User: A phenylalanine sits among the strands of this site on the invasion protein from an unclassified Mesorhizobium. How does my 92-residue minibinder meet it?

Target: MAGRRFRSATFFTALLLAGGTGAFAQQEPSAEKSGWRLNCAADGKCELGFTQINSGQLVTRLLIYKVGKKIVVEYLVPLGVNLQKGILLQIDGKPAFPTQSLYCEAPGCVGFAPLSPDLLAQLKRGAQLKLAFSPHAGSTFYAFDYPLDGFSAQYAAFLSGVVPAEKPQADAGKGPGKPAESN

Starting binder: MLTYEDLSDGGPGGALYIAANVVEEYPDDPEAARDALRARFPVFFDPDDTPDDILDFLEDLAEAYRRRTGERSPEARSKARSLLDAVRRRLQ

A model of the two together, with the target as the first chain:
Amino acid sequence: MAGRRFRSATFFTALLLAGGTGAFAQQEPSAEKSGWRLNCAADGKCELGFTQINSGQLVTRLLIYKVGKKIVVEYLVPLGVNLQKGILLQIDGKPAFPTQSLYCEAPGCVGFAPLSPDLLAQLKRGAQLKLAFSPHAGSTFYAFDYPLDGFSAQYAAFLSGVVPAEKPQADAGKGPGKPAESN
Amino acid sequence: MLTYEDLSDGGPGGALYIAANVVEEYPDDPEAARDALRARFPVFFDPDDTPDDILDFLEDLAEAYRRRTGERSPEARSKARSLLDAVRRRLQ
Repeated sequence: MAGRRFRSATFFTALLLAGGTGAFAQQEPSAEKSGWRLNCAADGKCELGFTQINSGQLVTRLLIYKVGKKIVVEYLVPLGVNLQKGILLQIDGKPAFPTQSLYCEAPGCVGFAPLSPDLLAQLKRGAQLKLAFSPHAGSTFYAFDYPLDGFSAQYAAFLSGVVPAEKPQADAGKGPGKPAESN
Repeated sequence: MLTYEDLSDGGPGGALYIAANVVEEYPDDPEAARDALRARFPVFFDPDDTPDDILDFLEDLAEAYRRRTGERSPEARSKARSLLDAVRRRLQ
């Protein structure tokens, strides 16, 4: 609703340090704060995720998972974004990383970046990751902040083969040694 | 044959559809097909990726999409398999 004020976006780019940085002084949206969480499927494939929810609705999401021999960062951003200006991943004000949008469906637009050694190093050392984008109409950027507290520990668990807690899982050739490569 | 529904499935299955279309343009030249895929998906593929690397990536991407949507019709699975096989034939 007030998102049209896009003045909030200016305030987004002001940085995360002040509590009023988030969208409209994003005082912690309603209750469900999400941090980096590891989720593994029954077949042993794991993903590391962080979901931003507002009033019970998904707004943006980051997922990290193995695709072939690569690890990718997948983003989801709301419909109505300007794909030509690009979707940006930026840590602590450093130069942003390139991404490639792939598709849009009702929940939002999805795209990816490779988890390069440089991006990974910045995620492990950094304090805040920004997922930034512009609305299709207008010149203002939005930025959603993803605190990196706990990222290194969760990423190590993603790599090291945390056995899926649920079911019959344990892929014999993939899960047990190094889950990050268990495909 | 690809249909309009194949094109409108914008998920990772759509990536398989796009990949199949790209390689179909180079039926007798696997090297050109691989180069065309790298040009079409420059963020995803590196010059060092082998055909198996590309196929594994596409297959895993399609599976990730299935997990997100939660449901699969047998027809959708059959199409995804067919598209992956078409890419495989052209890259190898």

Expert: That is the target's F112, and binder residues F44 and L61 rest against it. Around this nonpolar contact, the binder's third helix and a loop pair their charges with the target's. Every structure and binding effect here, however believable, is computed rather than measured.

User: The starting binder is our working design for the first round. What does P12→W + D60→M do?

Expert: Predicted affinity falls sharply. Binder loop residue P12 lies against target Y103, while D60 in helix 3 touches target V67 and hydrogen-bonds to the backbone of G68. The variant has no reliable placement. Tryptophan may crowd the loop, and methionine cannot replace aspartate's side-chain hydrogen bonding, but their effects cannot be separated.

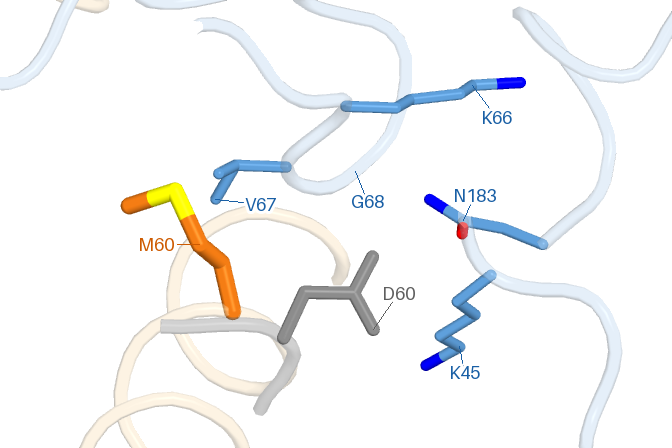
D60→M overlaid on the earlier pose near target K45, K66, V67, G68 and N183, with the old side chain gray, the new orange and target residues blue. These views use one predicted model apiece and draw its polar contacts as dashes; the text follows the consensus of the predictions, so the two can differ.

User: What about R68→M by itself?

Expert: It is predicted to be very harmful. From helix 3, the binder's R68 forms salt bridges with target E47 and E74 and leans on L63, despite the target's positive R61 nearby. Methionine is long but uncharged, and no convincing complex emerges, suggesting that the charge pairing matters.

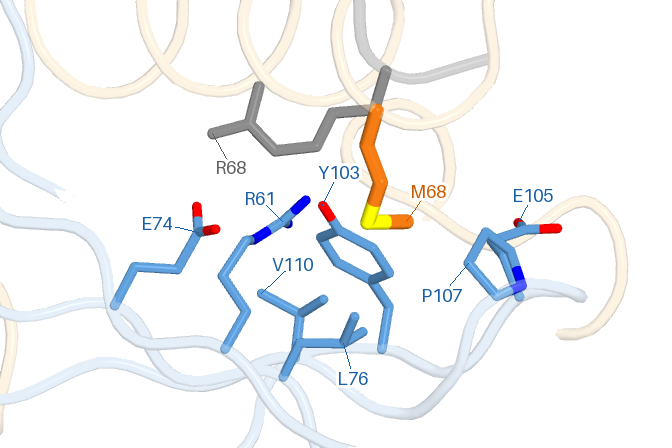
R68→M with target R61, E74, L76, Y103, E105, P107 and V110.

User: And D60→V + R68→D?

Expert: This pair is predicted to diminish binding greatly. The binder finds no dependable pose. Aspartate at 68 would face the two target glutamates that arginine attracts, so repulsion is plausible, while valine at 60 has no polar group to offer target G68. Either could contribute.

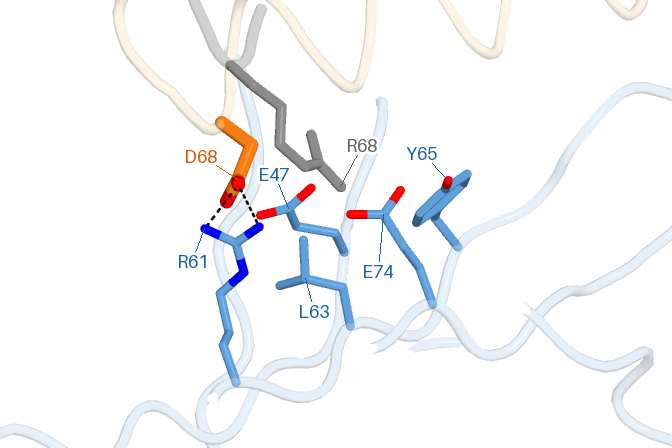
R68→D with target E47, R61, L63, Y65 and E74.

User: How does D9→N fare?

Expert: It is predicted to be neutral, and the working design stays as it is. Binder loop residue D9 only grazes target E105, and asparagine makes no lasting contact. Removing a charge this peripheral seems to matter little.

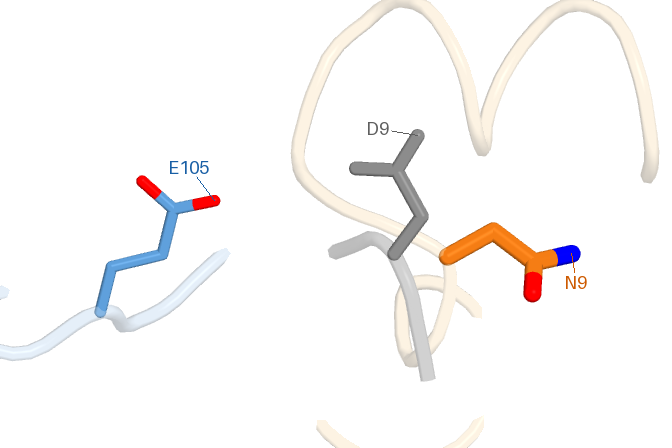
D9→N beside target E105.

User: What happens with A15→T + D49→P?

Expert: Predicted affinity falls. In binder helix 1, A15 sits against target L102, whereas the larger, more polar threonine only brushes L102, Y103 and F112. Proline removes the salt bridge from binder loop position 49 to target K70. The binder shifts, gaining contacts such as its I18 on target Y103 but losing others, including its P12 on that ring. Neither mutation can be blamed alone.

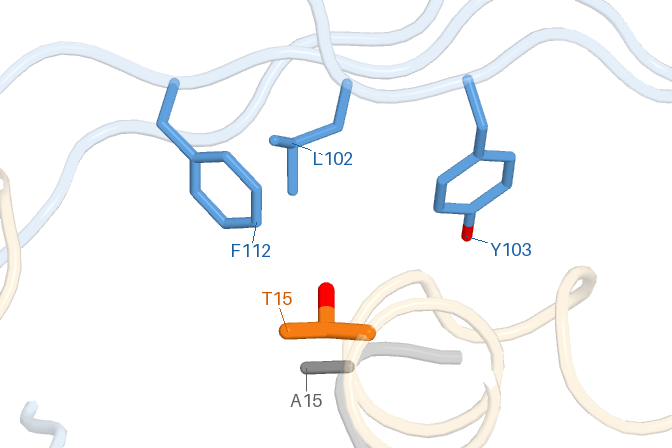
A15→T near target L102, Y103 and F112, with the old binder overlaid on the new pose.

User: What does F44→Q + F57→L give?

Expert: The combination is predicted to be strongly deleterious. The binder's loop residue F44 covers target F112, and F57 in helix 3 covers target V67 and V72. No trustworthy pose remains to show new contacts. Polar glutamine may suit that oily surface poorly, though this round does not isolate it.

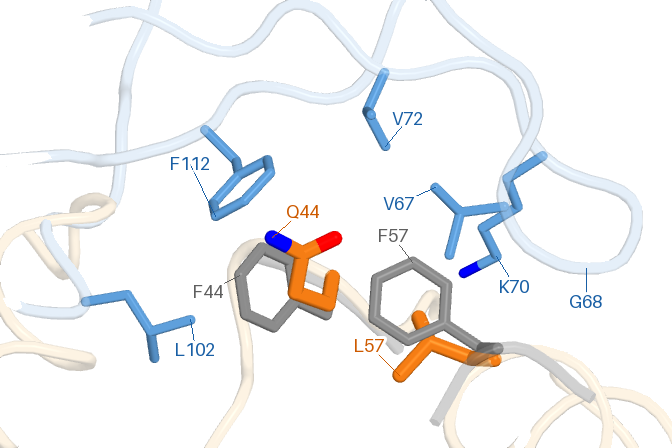
F44→Q + F57→L overlaid on the earlier pose, with target V67, G68, K70, V72, L102 and F112.

User: How about Y65→H?

Expert: It is predicted to boost binding, and it enters the working design. Like tyrosine, histidine at this helix 3 position touches target Y103 and hydrogen-bonds to E105. Elsewhere, binder F44 gains target L102 but loses its backbone hydrogen bond to K70, and binder V43 and D53 give up some packing. The smaller ring may fit more comfortably while preserving the polar link.

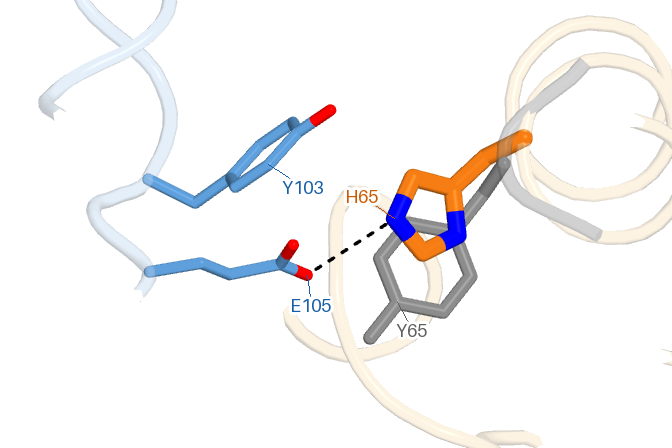
Y65→H with target Y103 and E105.

User: On that design, what does G11→M + V43→S do?

Expert: It is predicted to be harmful. Binder loop residue V43 touches target T99 and Q100 and makes a backbone hydrogen bond to Q100; serine instead meets target P114 as the pose moves. Binder G11, also in a loop, skims target Y103 and E105, while methionine holds no steady contact. Losing valine's nonpolar bulk or glycine's flexibility could be responsible.

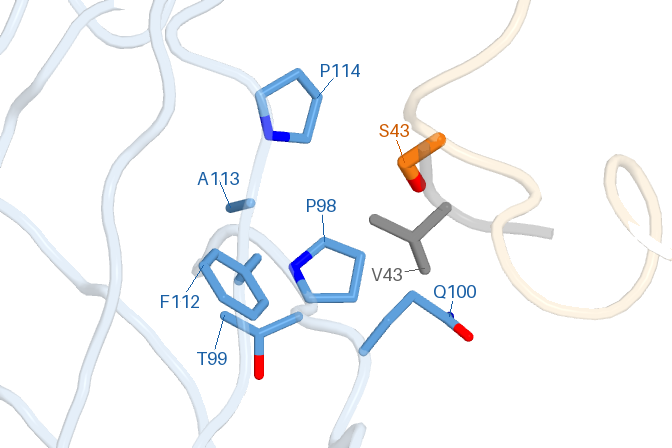
V43→S with target P98, T99, Q100, F112, A113 and P114.

User: And F44→Y + F57→L?

Expert: Predicted affinity falls steeply. In the working design, F44 nestles among target Q100, L102 and F112, and binder F57 lies on target V67, K70 and V72. The variant cannot be placed with confidence. Tyrosine's hydroxyl may be awkward to bury, but both rounds that change F44 so far also carry L57, which could itself be the problem.

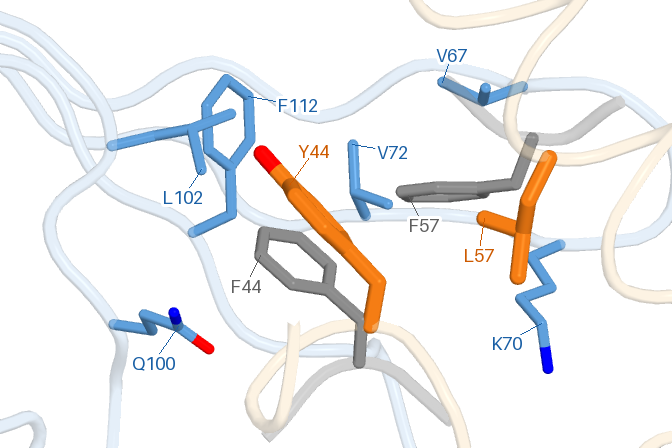
F44→Y + F57→L overlaid on the earlier pose, with target V67, K70, V72, Q100, L102 and F112.

User: What comes of F44→W + D60→K?

Expert: Together they are predicted to be highly deleterious. No credible pose appears, so the reasons are inferred. Tryptophan may be too large for the space by target L102 and F112. Lysine replaces the aspartate that bonds to target G68, bringing positive charge toward a lysine-rich stretch of the target.

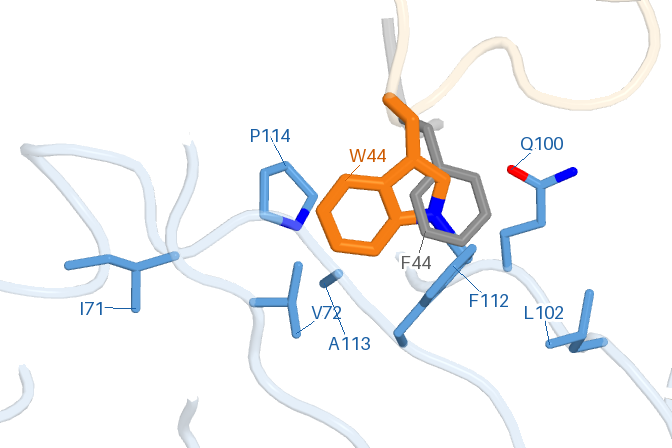
F44→W with target I71, V72, Q100, L102, F112, A113 and P114.

User: What is the effect of I18→L?

Expert: It is predicted to diminish binding. Neither side chain at this helix 1 position keeps contact with the target, yet binder F44 loses target L102 and binder F57 loses target V72. The altered branching may act indirectly, through the binder's own packing.

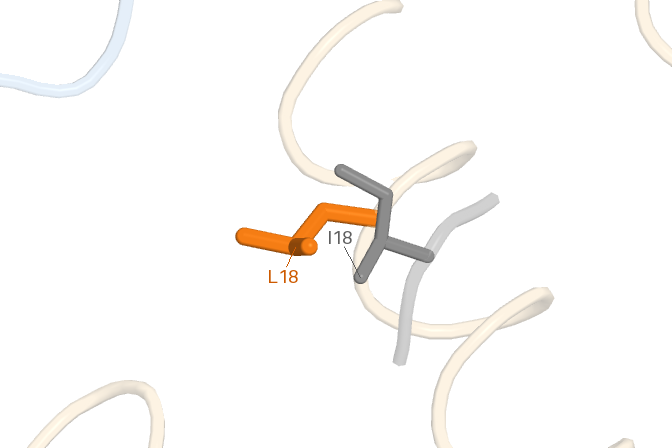
I18→L, with no target residue close enough to draw.

User: And Y4→L?

Expert: Predicted affinity falls here too. This binder loop position has no stable target contact with either residue. The pose moves, taking binder P12 off target Y103, while binder V43 and F44 regain contacts with target P114 and K70, respectively. These exchanges do not clearly explain the decline.

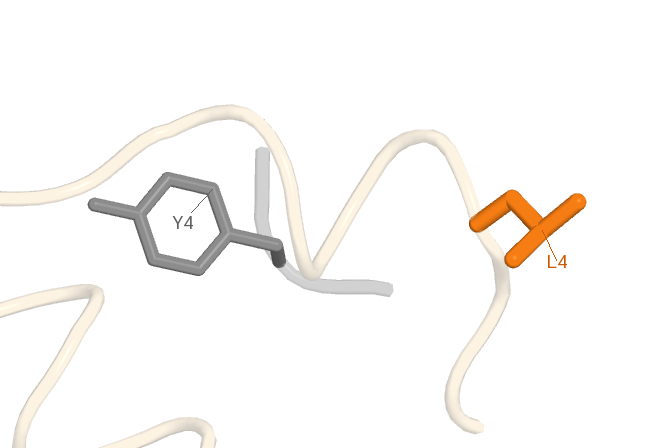
Y4→L with the old binder overlaid on the new pose and no target residue close enough to draw.

User: How does F41→M + R68→Y turn out?

Expert: The pair is predicted to be severely harmful. Beforehand, binder loop residue F41 rests on target L102, and binder R68 pairs with target E74; afterward there is no reliable complex. Losing the positive charge fits the earlier results at 68, although losing the ring at 41 may add to it.

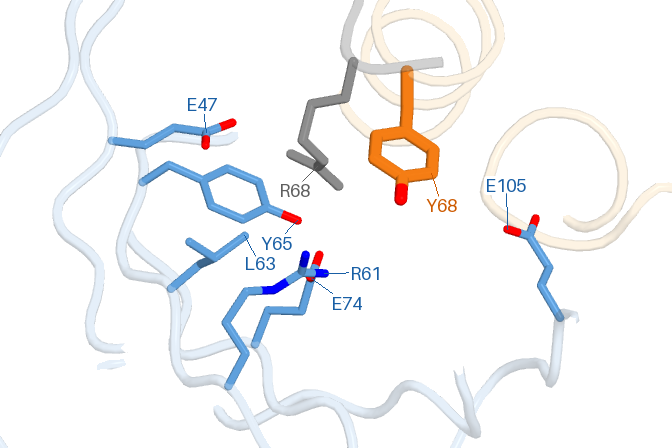
R68→Y overlaid on the earlier pose, with target E47, R61, L63, Y65, E74 and E105.

User: What about I18→L + F57→A?

Expert: Predicted affinity rises greatly, and both mutations join H65 in the working design. Where binder F57 spans target V67, K70 and V72, alanine touches only V67. The binder resettles: its L18 reaches target L102 and Y103, its P12 leaves Y103, and its V43 moves from target T99 and Q100 to F112, A113 and P114.

Since I18→L alone is predicted to be harmful, F57→A makes the difference in that background, perhaps by making room for a new fit. Whether alanine needs L18 is untested. Nor does just any smaller residue evidently suffice, since both variants with L57 fare badly, albeit alongside F44 mutations.

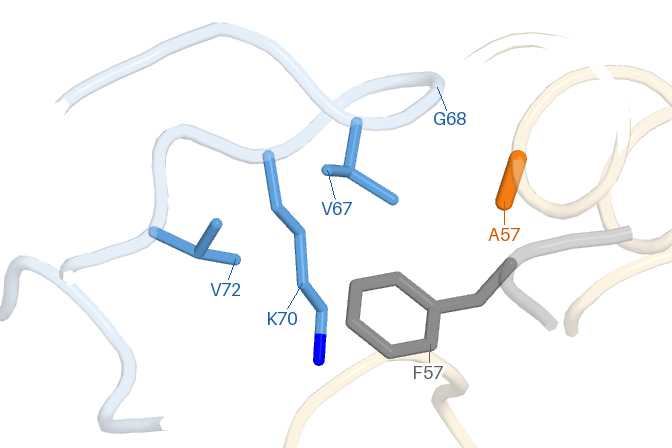
F57→A with target V67, G68, K70 and V72.

User: What does Y4→L do in this background?

Expert: Now it is predicted to be harmless, though it is not carried forward. Binder position 4 still holds no contact. Binder D60 gains target K66, and binder R67 hydrogen-bonds to the target backbone at N39 and K45, without net benefit. A mutation's cost can apparently depend on the surrounding design.

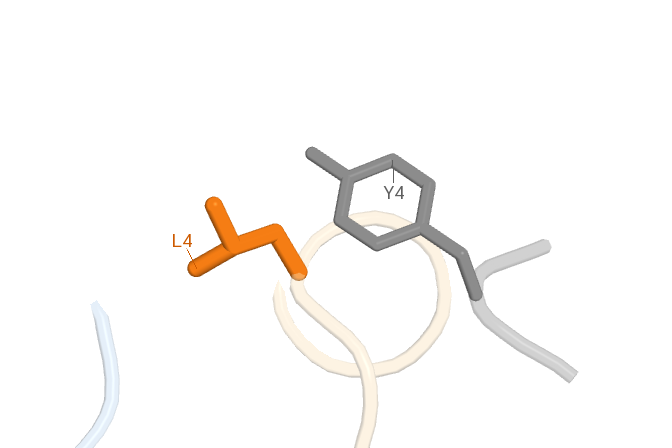
Y4→L, the old binder superposed on the new pose, with no target residue near enough to show.

User: And R40→T?

Expert: Predicted affinity is essentially unchanged, so R40 stays. This position in binder helix 2 hydrogen-bonds to target Q100 through its backbone, and threonine does the same, which probably explains the tolerance.

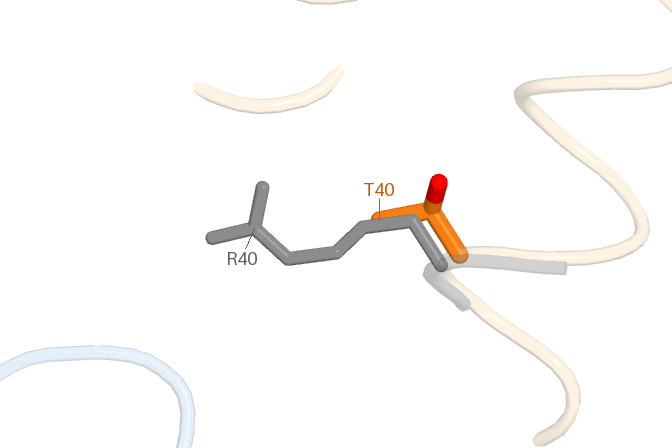
R40→T, with no target residue drawn.

User: What happens with R68→N?

Expert: It is predicted to be deleterious. Asparagine hydrogen-bonds to target E47 but gives up arginine's salt bridges to E47 and E74 and its contact with L63. A short, neutral polar group appears to be only a partial substitute.

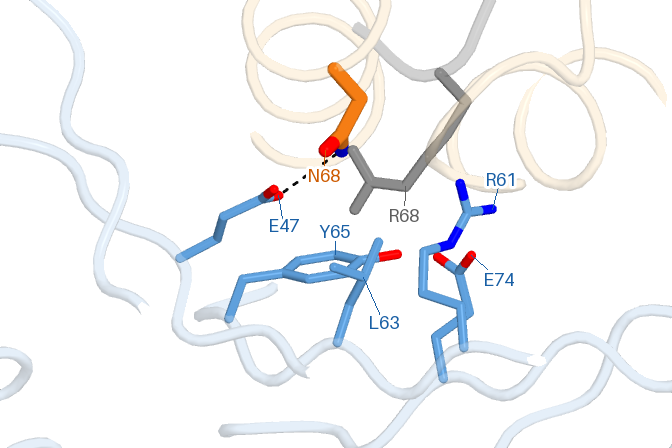
R68→N with target E47, R61, L63, Y65 and E74.

User: Which design comes out best overall?

Expert: The one carrying I18→L + F57→A + Y65→H. Its predicted binding is far better than the starting binder's, and its interface is modelled with confidence.

Final binder: MLTYEDLSDGGPGGALYLAANVVEEYPDDPEAARDALRARFPVFFDPDDTPDDILDALEDLAEAHRRRTGERSPEARSKARSLLDAVRRRLQ

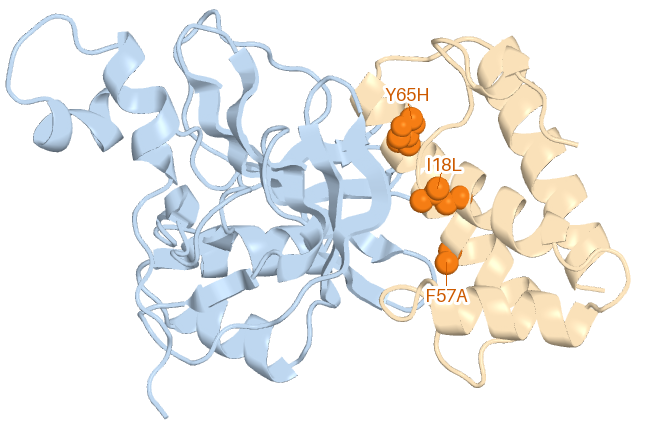
The final complex, with the target pale blue, the binder pale orange and side chains that differ from the start as orange spheres.

User: So what does this target want from a binder?

Expert: The predictions favor nonpolar cover over the target's L102, Y103, F112 and P114, supplied by binder L18, F41, V43, F44 and L61. They favor a tiny alanine at binder position 57, against target V67, together with leucine at 18.

Around that core, they favor a long, positive arginine at binder position 68 for target E47 and E74, and histidine at 65 for target E105. Binder aspartates 46, 49, 53 and 60 pair with the target's K70, K69 and K45, though none is tested alone. Binder positions 9 and 40 tolerate the substitutions tried.

Above all, the predictions argue against removing or reversing the binder's charge at 68, and they also disfavor L18 while F57 remains. Replacing binder F44 or D60 looks risky too, although that evidence comes entirely from paired mutations.